# Point mutations in a nanobody modelled against RlpA

The target was the endolytic peptidoglycan transglycosylase RlpA from Pseudomonadota.

Target sequence: MIVRAITVACVAFWLASAKGDAAGSCQRGVASFYGRWHHGKRTASGAPFDMNASTAASIRLPLGTMVLVTNLANGRSEVVRINDRGPYVRGRIIDLSQGTARRLGFEQAGLATVTVCVIRKAAAER

Starting nanobody, numbered sequentially along the chain: QVQLVESGGGLVQVGGSLRLSCVVSGSDFELSTIGWYRQAPGKRREMVADIRFNDDTDYAGSVKGRFTISRDNAKKTSYLQMNNVKPEDTGVYYCRLTEFDNYWGQGTQVTVSS

Predicted starting complex, target first:
């Protein structure tokens, strides 16, 4: 009885407490960007869009979520904050600011295959 | 709450050097992209340089080769080293955390004189 209880508890503690919800949750998909035409327009967070900022739109990630975005073609990465909703286009997982697309090296291509990894959940949880 | 304070501005002669500092408090500085921007009289605020969490940098074409951005995570400080300054470098210089829409410093004036 003790041996079985110890084995299950050790595995459950290790898996349940450390990695299920935390940093390292990643999604792979296509990114695009939006820029000058949207500059200054209100985002879902209420703040005006700044095309030079390190920000992104996501359908499902809470506003305020911090993610690491990596361009798989060149390995460039940037931490961005989710401040808007979208894209509402099948196959696209994130729309980045034009500034982020430039820094990640895909502004001219328009699209990139990226990973999006959550590194900090939104601060709305108090 | 996040606060940014720029310093190091002033008068500098054409061809001279100046180092600006930006001290950041109340944030996860180590994760942030730090941006330096400038605004000349009558012009829009423009990007000068930025530095990402992993020390990758980008520069505006007009300053590449003359300016160097750096960061010191222990001091939560970004530096902008301005070398070989030109009259067109005159303006108010601002730092920001580019992940946050409203986190700008108050700015520091740089004036390049002949």
């Amino acid at each position: 009885m003790i041996v079985r209880a110890i084995t299950v508890a050790c595995v459950a503690f290790w898996l349940a407490s450390a990695k299920g919800d935390a940093a390292g949750s990643c999604q792979r998909g296509v990114a695009s960007f939006y820029g000058r035409w949207h500059h200054g327009k209100r985002t879902a967070s209420g703040a005006p869009f700044d095309m030079n900022a390190s920000t992104a739109a996501s359908i499902r990630l809470p506003l305020g979520t911090m993610v690491l975005v990596t361009n798989l073609a060149n390995g460039r990465s940037e931490v961005v904050r989710i401040n808007d909703r979208g894209p509402y286009v099948r196959g696209r997982i994130i729309d980045l600011s034009q500034g982020t697309a430039r820094r990640l090296g895909f502004e001219q291509a328009g699209l990139a295959t990226v990973t999006v990894c959550v590194i900090r959940k939104a601060a709305a949880e108090r | 709450q996040v606060q940014l304070v720029e310093s190091g501005g002033g008068l500098v002669q054409v061809g001279g050097s100046l180092r600006l500092s930006c001290v950041v408090s109340g944030s996860d500085f180590e994760l942030s992209t730090i941006g330096w921007y400038r605004q000349a009289p009558g012009k829009r605020r423009e990007m000068v340089a930025d530095i990402r969490f992993n020390d990758d940098t980008d520069y505006a074409g007009s300053v590449k080769g003359r300016f160097t951005i750096s960061r010191d995570n222990a001091k939560k400080t970004s530096y902008l080293q301005m070398n070989n300054v030109k009259p067109e470098d005159t303006g108010v210089y601002y730092c920001r955390l580019t992940e946050f829409d409203n986190y700008w410093g108050q700015g520091t004036q740089v004036t390049v004189s002949s």

All structures and mutational effects described here were computed, and none was measured experimentally.

## 1. D50R

D50R, in CDR2, ranked far below the starting design, which remained the template. The binder's Asp50 had formed salt bridges with the target's Arg102 and Arg103 and packed against the latter. The variant could not be placed reliably on the target, plausibly because a positive charge now faced these arginines.

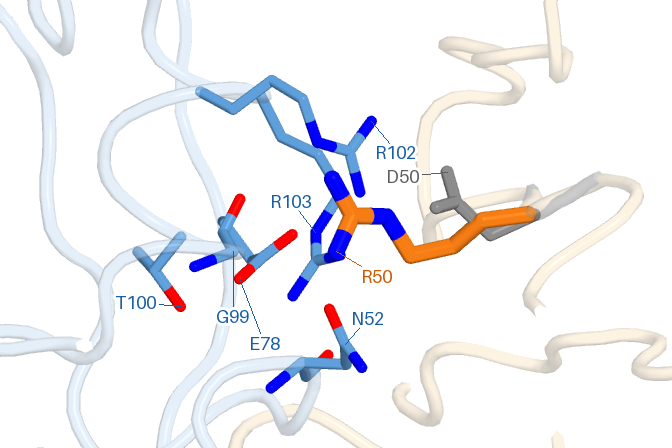
D50R overlaid on the template's pose near target Glu78, Arg102 and Arg103, with the old side chain gray, the new one orange and target residues blue. These views use one predicted model apiece and draw its polar contacts as dashes; some don't hold up in repeat predictions, and the text doesn't count them.

## 2. D50G

D50G was strongly disfavored by the calculation and gave no dependable binding mode. Glycine brings neither charge nor bulk, so simply losing the carboxylate that paired with target Arg102 and Arg103 appeared to be costly.

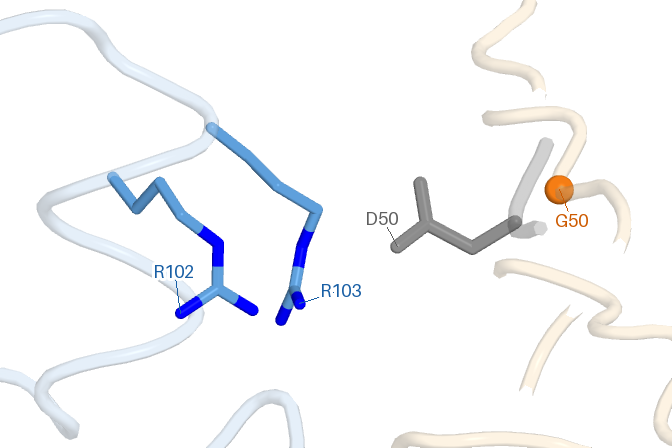
D50G beside target Arg102 and Arg103.

## 3. T98G

T98G, in CDR3, scored above the template and replaced it. The binder's Thr98 had rested against target Ala53 and hydrogen-bonded to Ser54, both between backbones and through an additional bond. Gly98 kept only the backbone pairing, and the binder's Glu99 also lost its packing against Ser54. These losses do not explain the gain, although glycine may have let the loop sit against the target backbone with less strain.

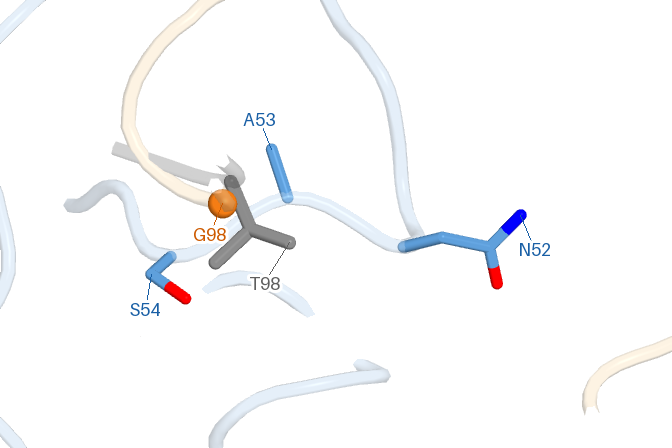
T98G with target Asn52, Ala53 and Ser54.

## 4. N102P

N102P was predicted to be highly deleterious, leaving the complex poorly defined. The binder's Asn102, in CDR3, had only grazed target Pro48 and Asp50, so lost contacts seemed an insufficient explanation. Proline restricts the backbone and removes its amide hydrogen, which may have disturbed the loop.

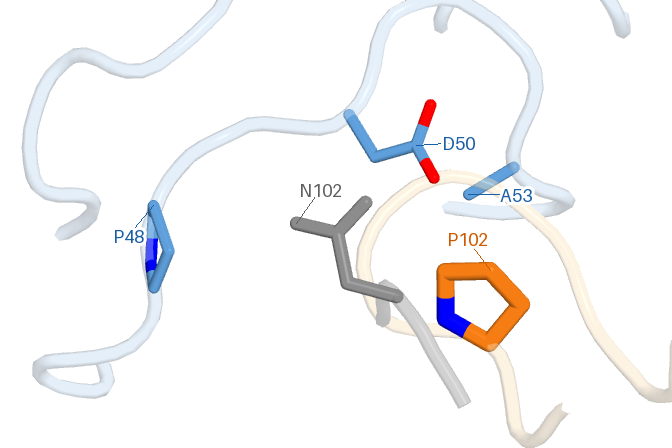
N102P overlaid on the template's pose near target Pro48, Asp50 and Ala53.

## 5. D58W

D58W ranked much lower than the template and had no reliable docked position. The binder's Asp58, in CDR2, had made only marginal contact with target Arg76, Arg102 and Arg103. Charges attract without close packing, however, and the bulky indole probably gave up a useful interaction with this basic patch.

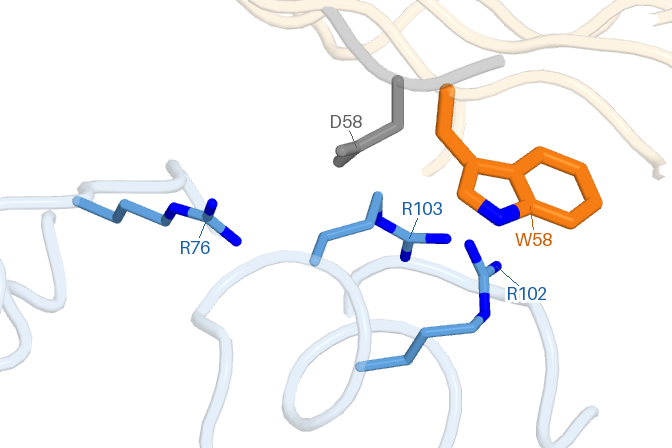
D58W with target Arg76, Arg102 and Arg103.

## 6. G98V

G98V scored far below the template, with no well-defined complex. The binder's Gly98 had paired its backbone with that of target Ser54, and a branched side chain may have crowded this close approach. The similarly shaped threonine had been accommodated, perhaps because its hydroxyl could offset the crowding with a hydrogen bond.

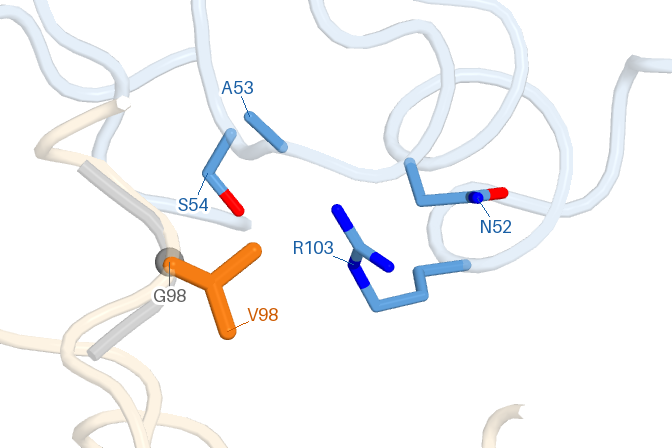
G98V among target Asn52, Ala53, Ser54 and Arg103.

## 7. D50Q

D50Q was expected to be a much weaker binder, and its placement was uncertain. Glutamine can accept hydrogen bonds, but it is neutral and longer than aspartate. Polarity alone apparently could not replace the salt bridges to target Arg102 and Arg103.

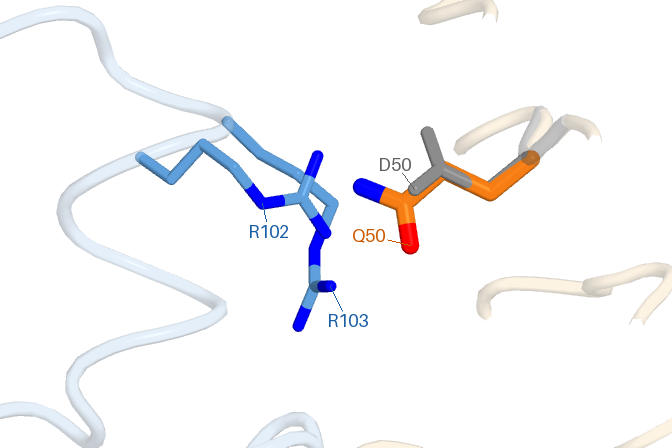
D50Q overlaid on the template's pose beside target Arg102 and Arg103.

## 8. D58L

The calculation heavily disfavored D58L and found no convincing binding mode. Leucine is much smaller than tryptophan, so excess bulk was unlikely to be the whole problem at this position. Both mutations had put a hydrophobic group in place of an acid near target Arg76, Arg102 and Arg103.

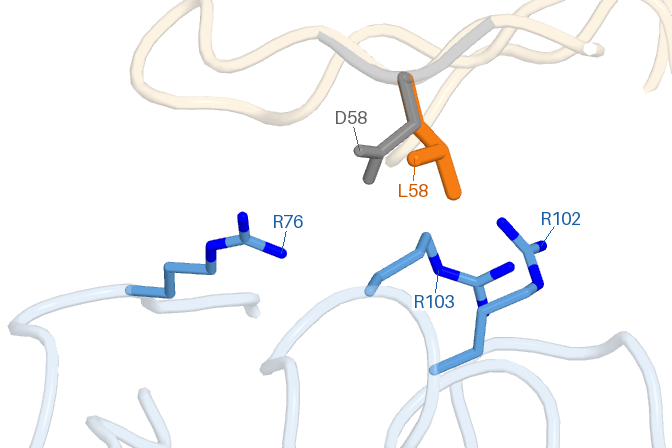
D58L overlaid on the template's pose near target Arg76, Arg102 and Arg103.

## 9. D101L

D101L, in CDR3, ranked lower than the template. The binder's Asp101 had lain against target Ala47 and formed a salt bridge with Arg81, whereas the leucine variant could not be positioned with confidence. Leucine might suit the alanine but cannot pair with the arginine, which suggested that the charge mattered more.

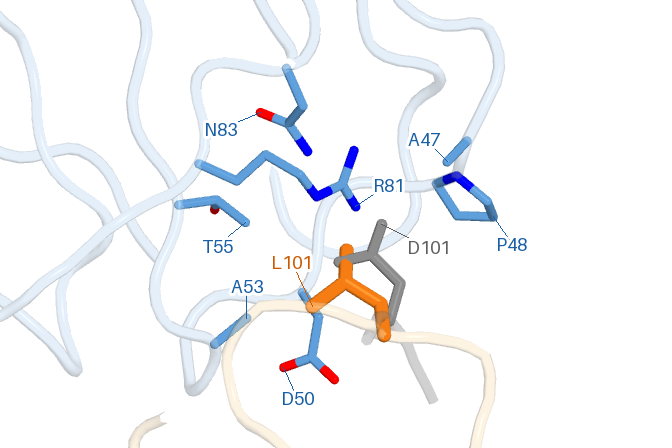
D101L with target Ala47, Pro48, Arg81 and Asn83.

## 10. R52Y

R52Y, in CDR2, was predicted to be severely deleterious and yielded no trustworthy pose. The binder's Arg52 had packed against target Glu78 and Arg103, despite sharing the latter's charge. Tyrosine removed that repulsion, but its rigid, neutral ring probably could neither follow the same path nor complement the glutamate.

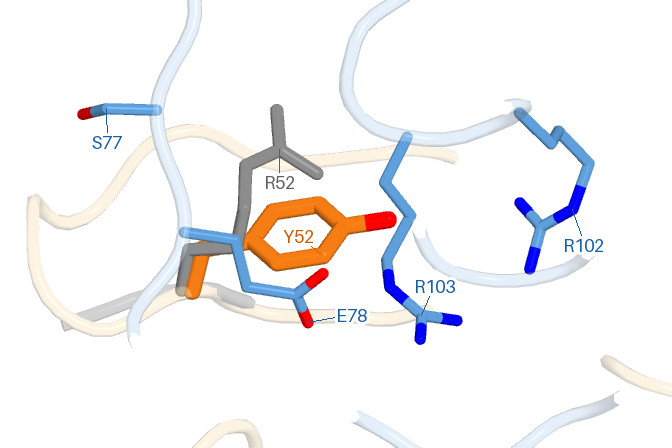
R52Y overlaid on the template's pose near target Ser77, Glu78 and Arg103.

## 11. D50T

D50T scored well below the template, again without a reliable complex. Threonine is close to aspartate in size but offers only a hydroxyl to target Arg102 and Arg103. Every replacement tried here lacked the negative charge, making its loss the simplest common explanation.

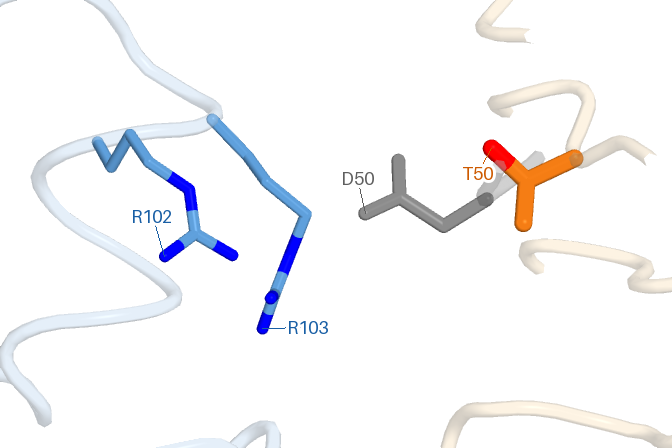
D50T beside target Arg102 and Arg103.

## 12. L31E

L31E, in CDR1, was strongly disfavored, and the nanobody's position became uncertain. The binder's Leu31 had made a hydrophobic contact with target Ile119. A carboxylate there would probably shed water without gaining a polar partner in return.

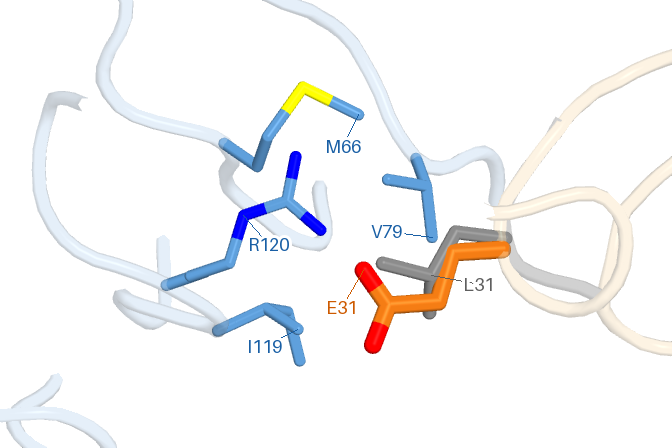
L31E overlaid on the template's pose near target Met66, Val79, Ile119 and Arg120.

## 13. R52K

R52K ranked far lower than the template and gave no dependable pose. Lysine preserved the positive charge, so charge alone did not account for the preference for arginine. Taken with the tyrosine result, this suggested that the reach and flat guanidinium group of the binder's Arg52 suited the surface formed by target Glu78 and Arg103.

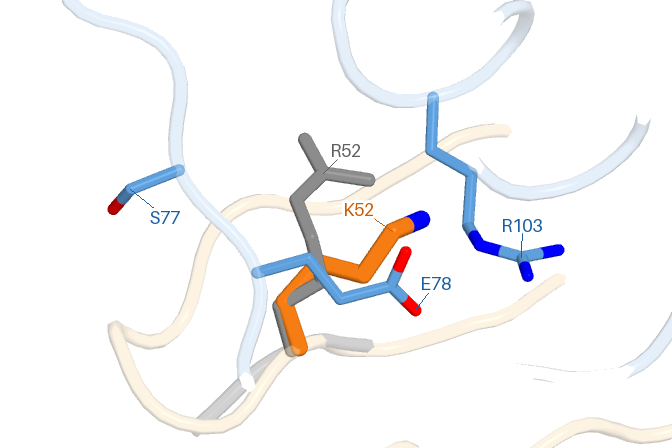
R52K overlaid on the template's pose near target Ser77, Glu78 and Arg103.

## 14. T33N

T33N, in CDR1, was expected to be a far weaker binder, and its complex was ill defined. The binder's Thr33 had hydrogen-bonded to target Glu78. Asparagine can also donate a hydrogen bond, but its donor lies farther from the backbone and may have been out of register with the carboxylate.

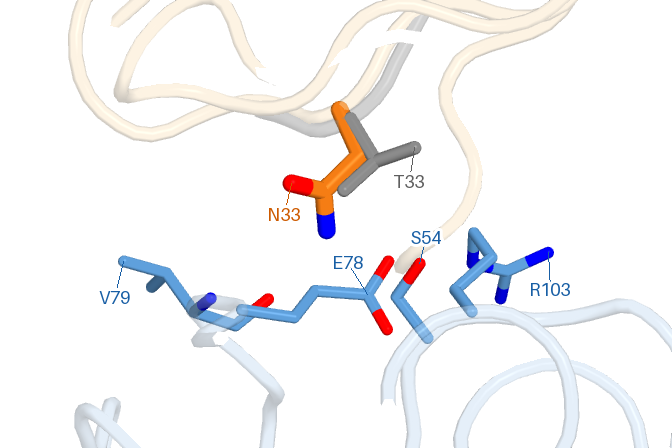
T33N overlaid on the template's pose near target Ser54, Glu78, Val79 and Arg103.

## 15. E99L

E99L, in CDR3, was predicted to be highly beneficial and became the template, carrying T98G with it. The binder's Glu99 had contributed only a backbone hydrogen bond to target Arg81. Leu99 kept that bond and added packing against Val79, Val80 and Arg81. This stretch of strand apparently suited a nonpolar side chain better than an acid that had formed no salt bridge.

Elsewhere, the binder's framework Met47 came to rest against target Arg102. The binder's Arg52 gained a hydrogen bond to the backbone of target Arg103 and lost the close like-charge approach to that residue, so part of the benefit may have come from a better overall seating.

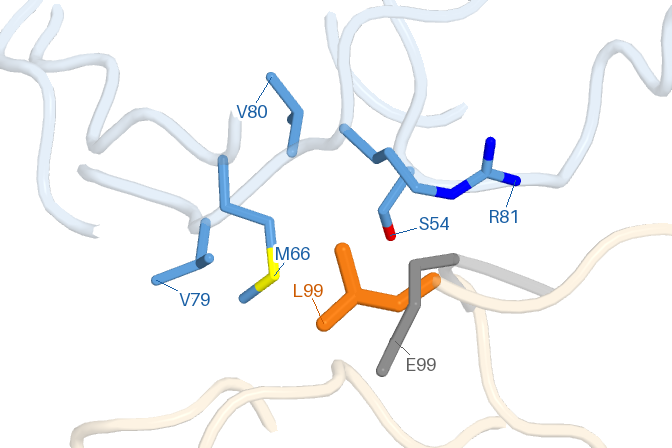
E99L with target Met66, Val79, Val80 and Arg81.

## 16. T33N

T33N, now made on the T98G/E99L template, scored below it. This time the contacts could be followed: the binder's Asn33 retained threonine's packing against target Arg103 but lost the hydrogen bond to Glu78. The binder's Arg52 also lost its packing against Glu78 and a hydrogen bond to the backbone of target Ser77. Thr33 therefore seemed to help organize the contacts around it.

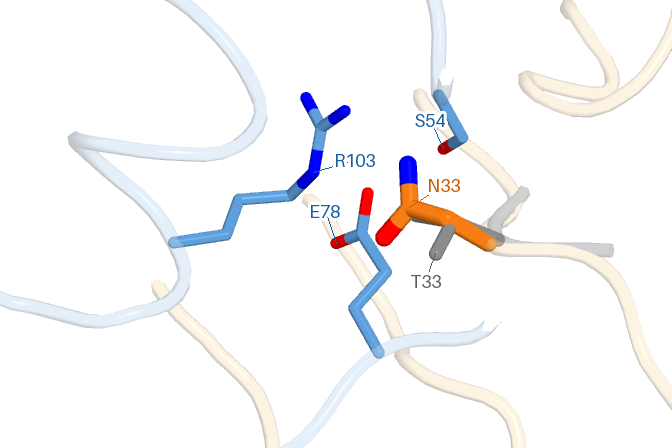
T33N with target Ser54, Glu78 and Arg103.

## 17. L31E

L31E on the T98G/E99L template ranked much lower and could not be docked reliably. In this template the binder's Leu31 had lain against target Met66 rather than Ile119. Either partner is hydrophobic, consistent with a charge being unwelcome in both backgrounds.

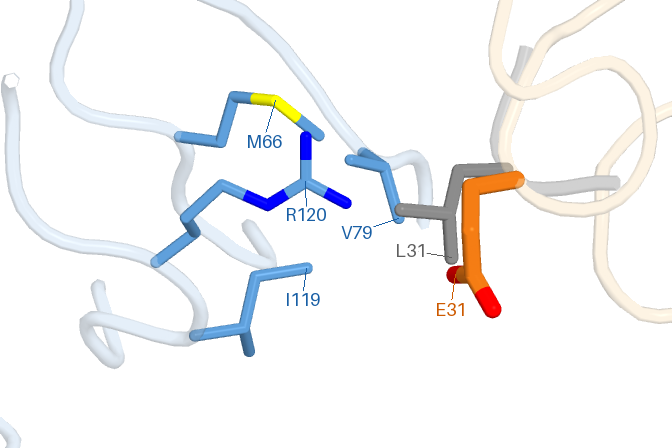
L31E overlaid on the template's pose near target Met66, Val79, Ile119 and Arg120.

## 18. D28S

D28S, in CDR1, was favored by the calculation and was carried into the template. The salt bridge from the binder's Asp28 to target Arg120 gave way to a hydrogen bond from Ser28. Target Met66 exchanged its contact with the binder's Leu31 for one with Leu99. The binder's Asp101 also gained a hydrogen bond to target Asn83, and its Asn102 gained one to the backbone of target Pro48. The local exchange was not an obvious gain, so the benefit may have come from CDR3 settling more closely.

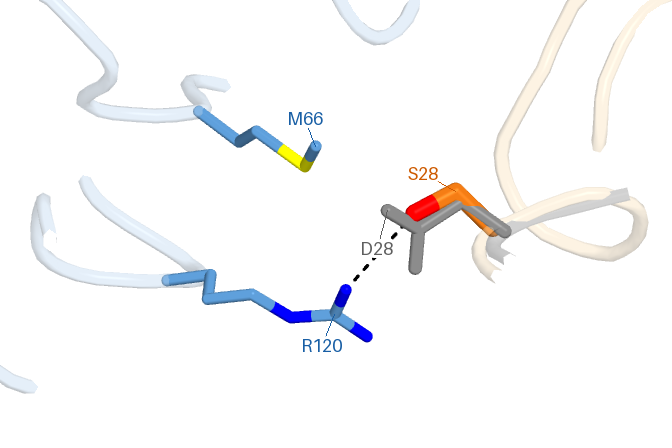
D28S with target Met66 and Arg120.

## 19. G98E

G98E was predicted to be strongly deleterious to the D28S/T98G/E99L template and left no credible pose. Like valine, glutamate added bulk where the binder's Gly98 had paired with the backbone of target Ser54, and it also brought a charge. Both results pointed to limited room at this position.

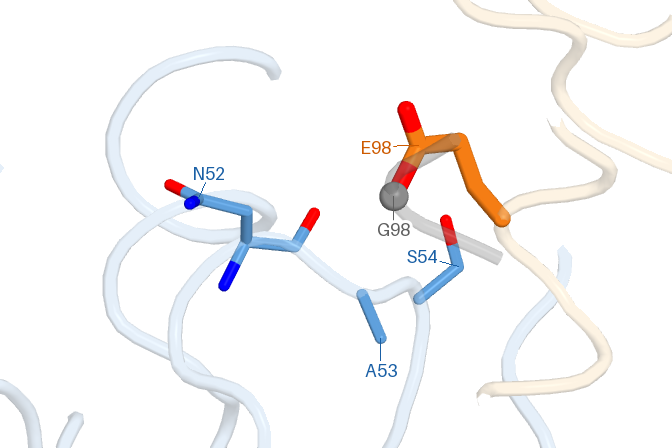
G98E with target Asn52, Ala53 and Ser54.

## The best design

The best design was D28S/T98G/E99L, which ranked far above the starting nanobody and had a confidently predicted interface.

Final sequence: QVQLVESGGGLVQVGGSLRLSCVVSGSSFELSTIGWYRQAPGKRREMVADIRFNDDTDYAGSVKGRFTISRDNAKKTSYLQMNNVKPEDTGVYYCRLGLFDNYWGQGTQVTVSS

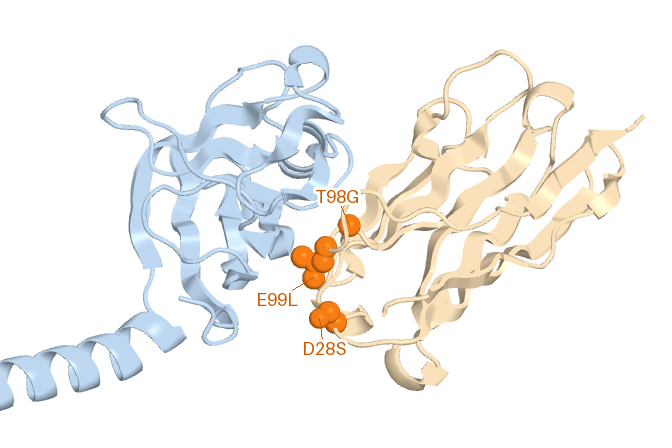
The final complex, with the target pale blue, the binder pale orange and the side chains changed by D28S/T98G/E99L as orange spheres.

## What the target wanted from a binder

The predictions favored acids facing most of the target's interface arginines. In the final model the binder's Asp50 paired with target Arg102, Asp58 with Arg76, and Asp101 with Arg81, and every replacement tried at these positions was disfavored. The exception was target Arg120, where a small polar serine at binder position 28 outranked aspartate.

Along the target strand from Ser77 to Arg81, the calculation preferred the binder's Thr33 and Arg52 around Glu78, and Leu99 against Val79, Val80, Arg81 and nearby Met66. Binder position 31 likewise favored leucine over an acid, beside target Ile119. Glycine ranked highest at binder position 98, where the backbone met target Ser54. The binder's Tyr37, Phe53 and Arg96 also contacted target Asn52, Leu68 and Asp50, respectively, but were never varied.

The changes to avoid, by these predictions, were removing the acids at binder positions 50, 58 and 101, placing charge on the hydrophobic contacts at 31 and 99, adding bulk at 98, and introducing proline at 102. Even the conservative-looking T33N and R52K were disfavored, suggesting that the surface around target Glu78 demanded a particular geometry as well as suitable chemistry.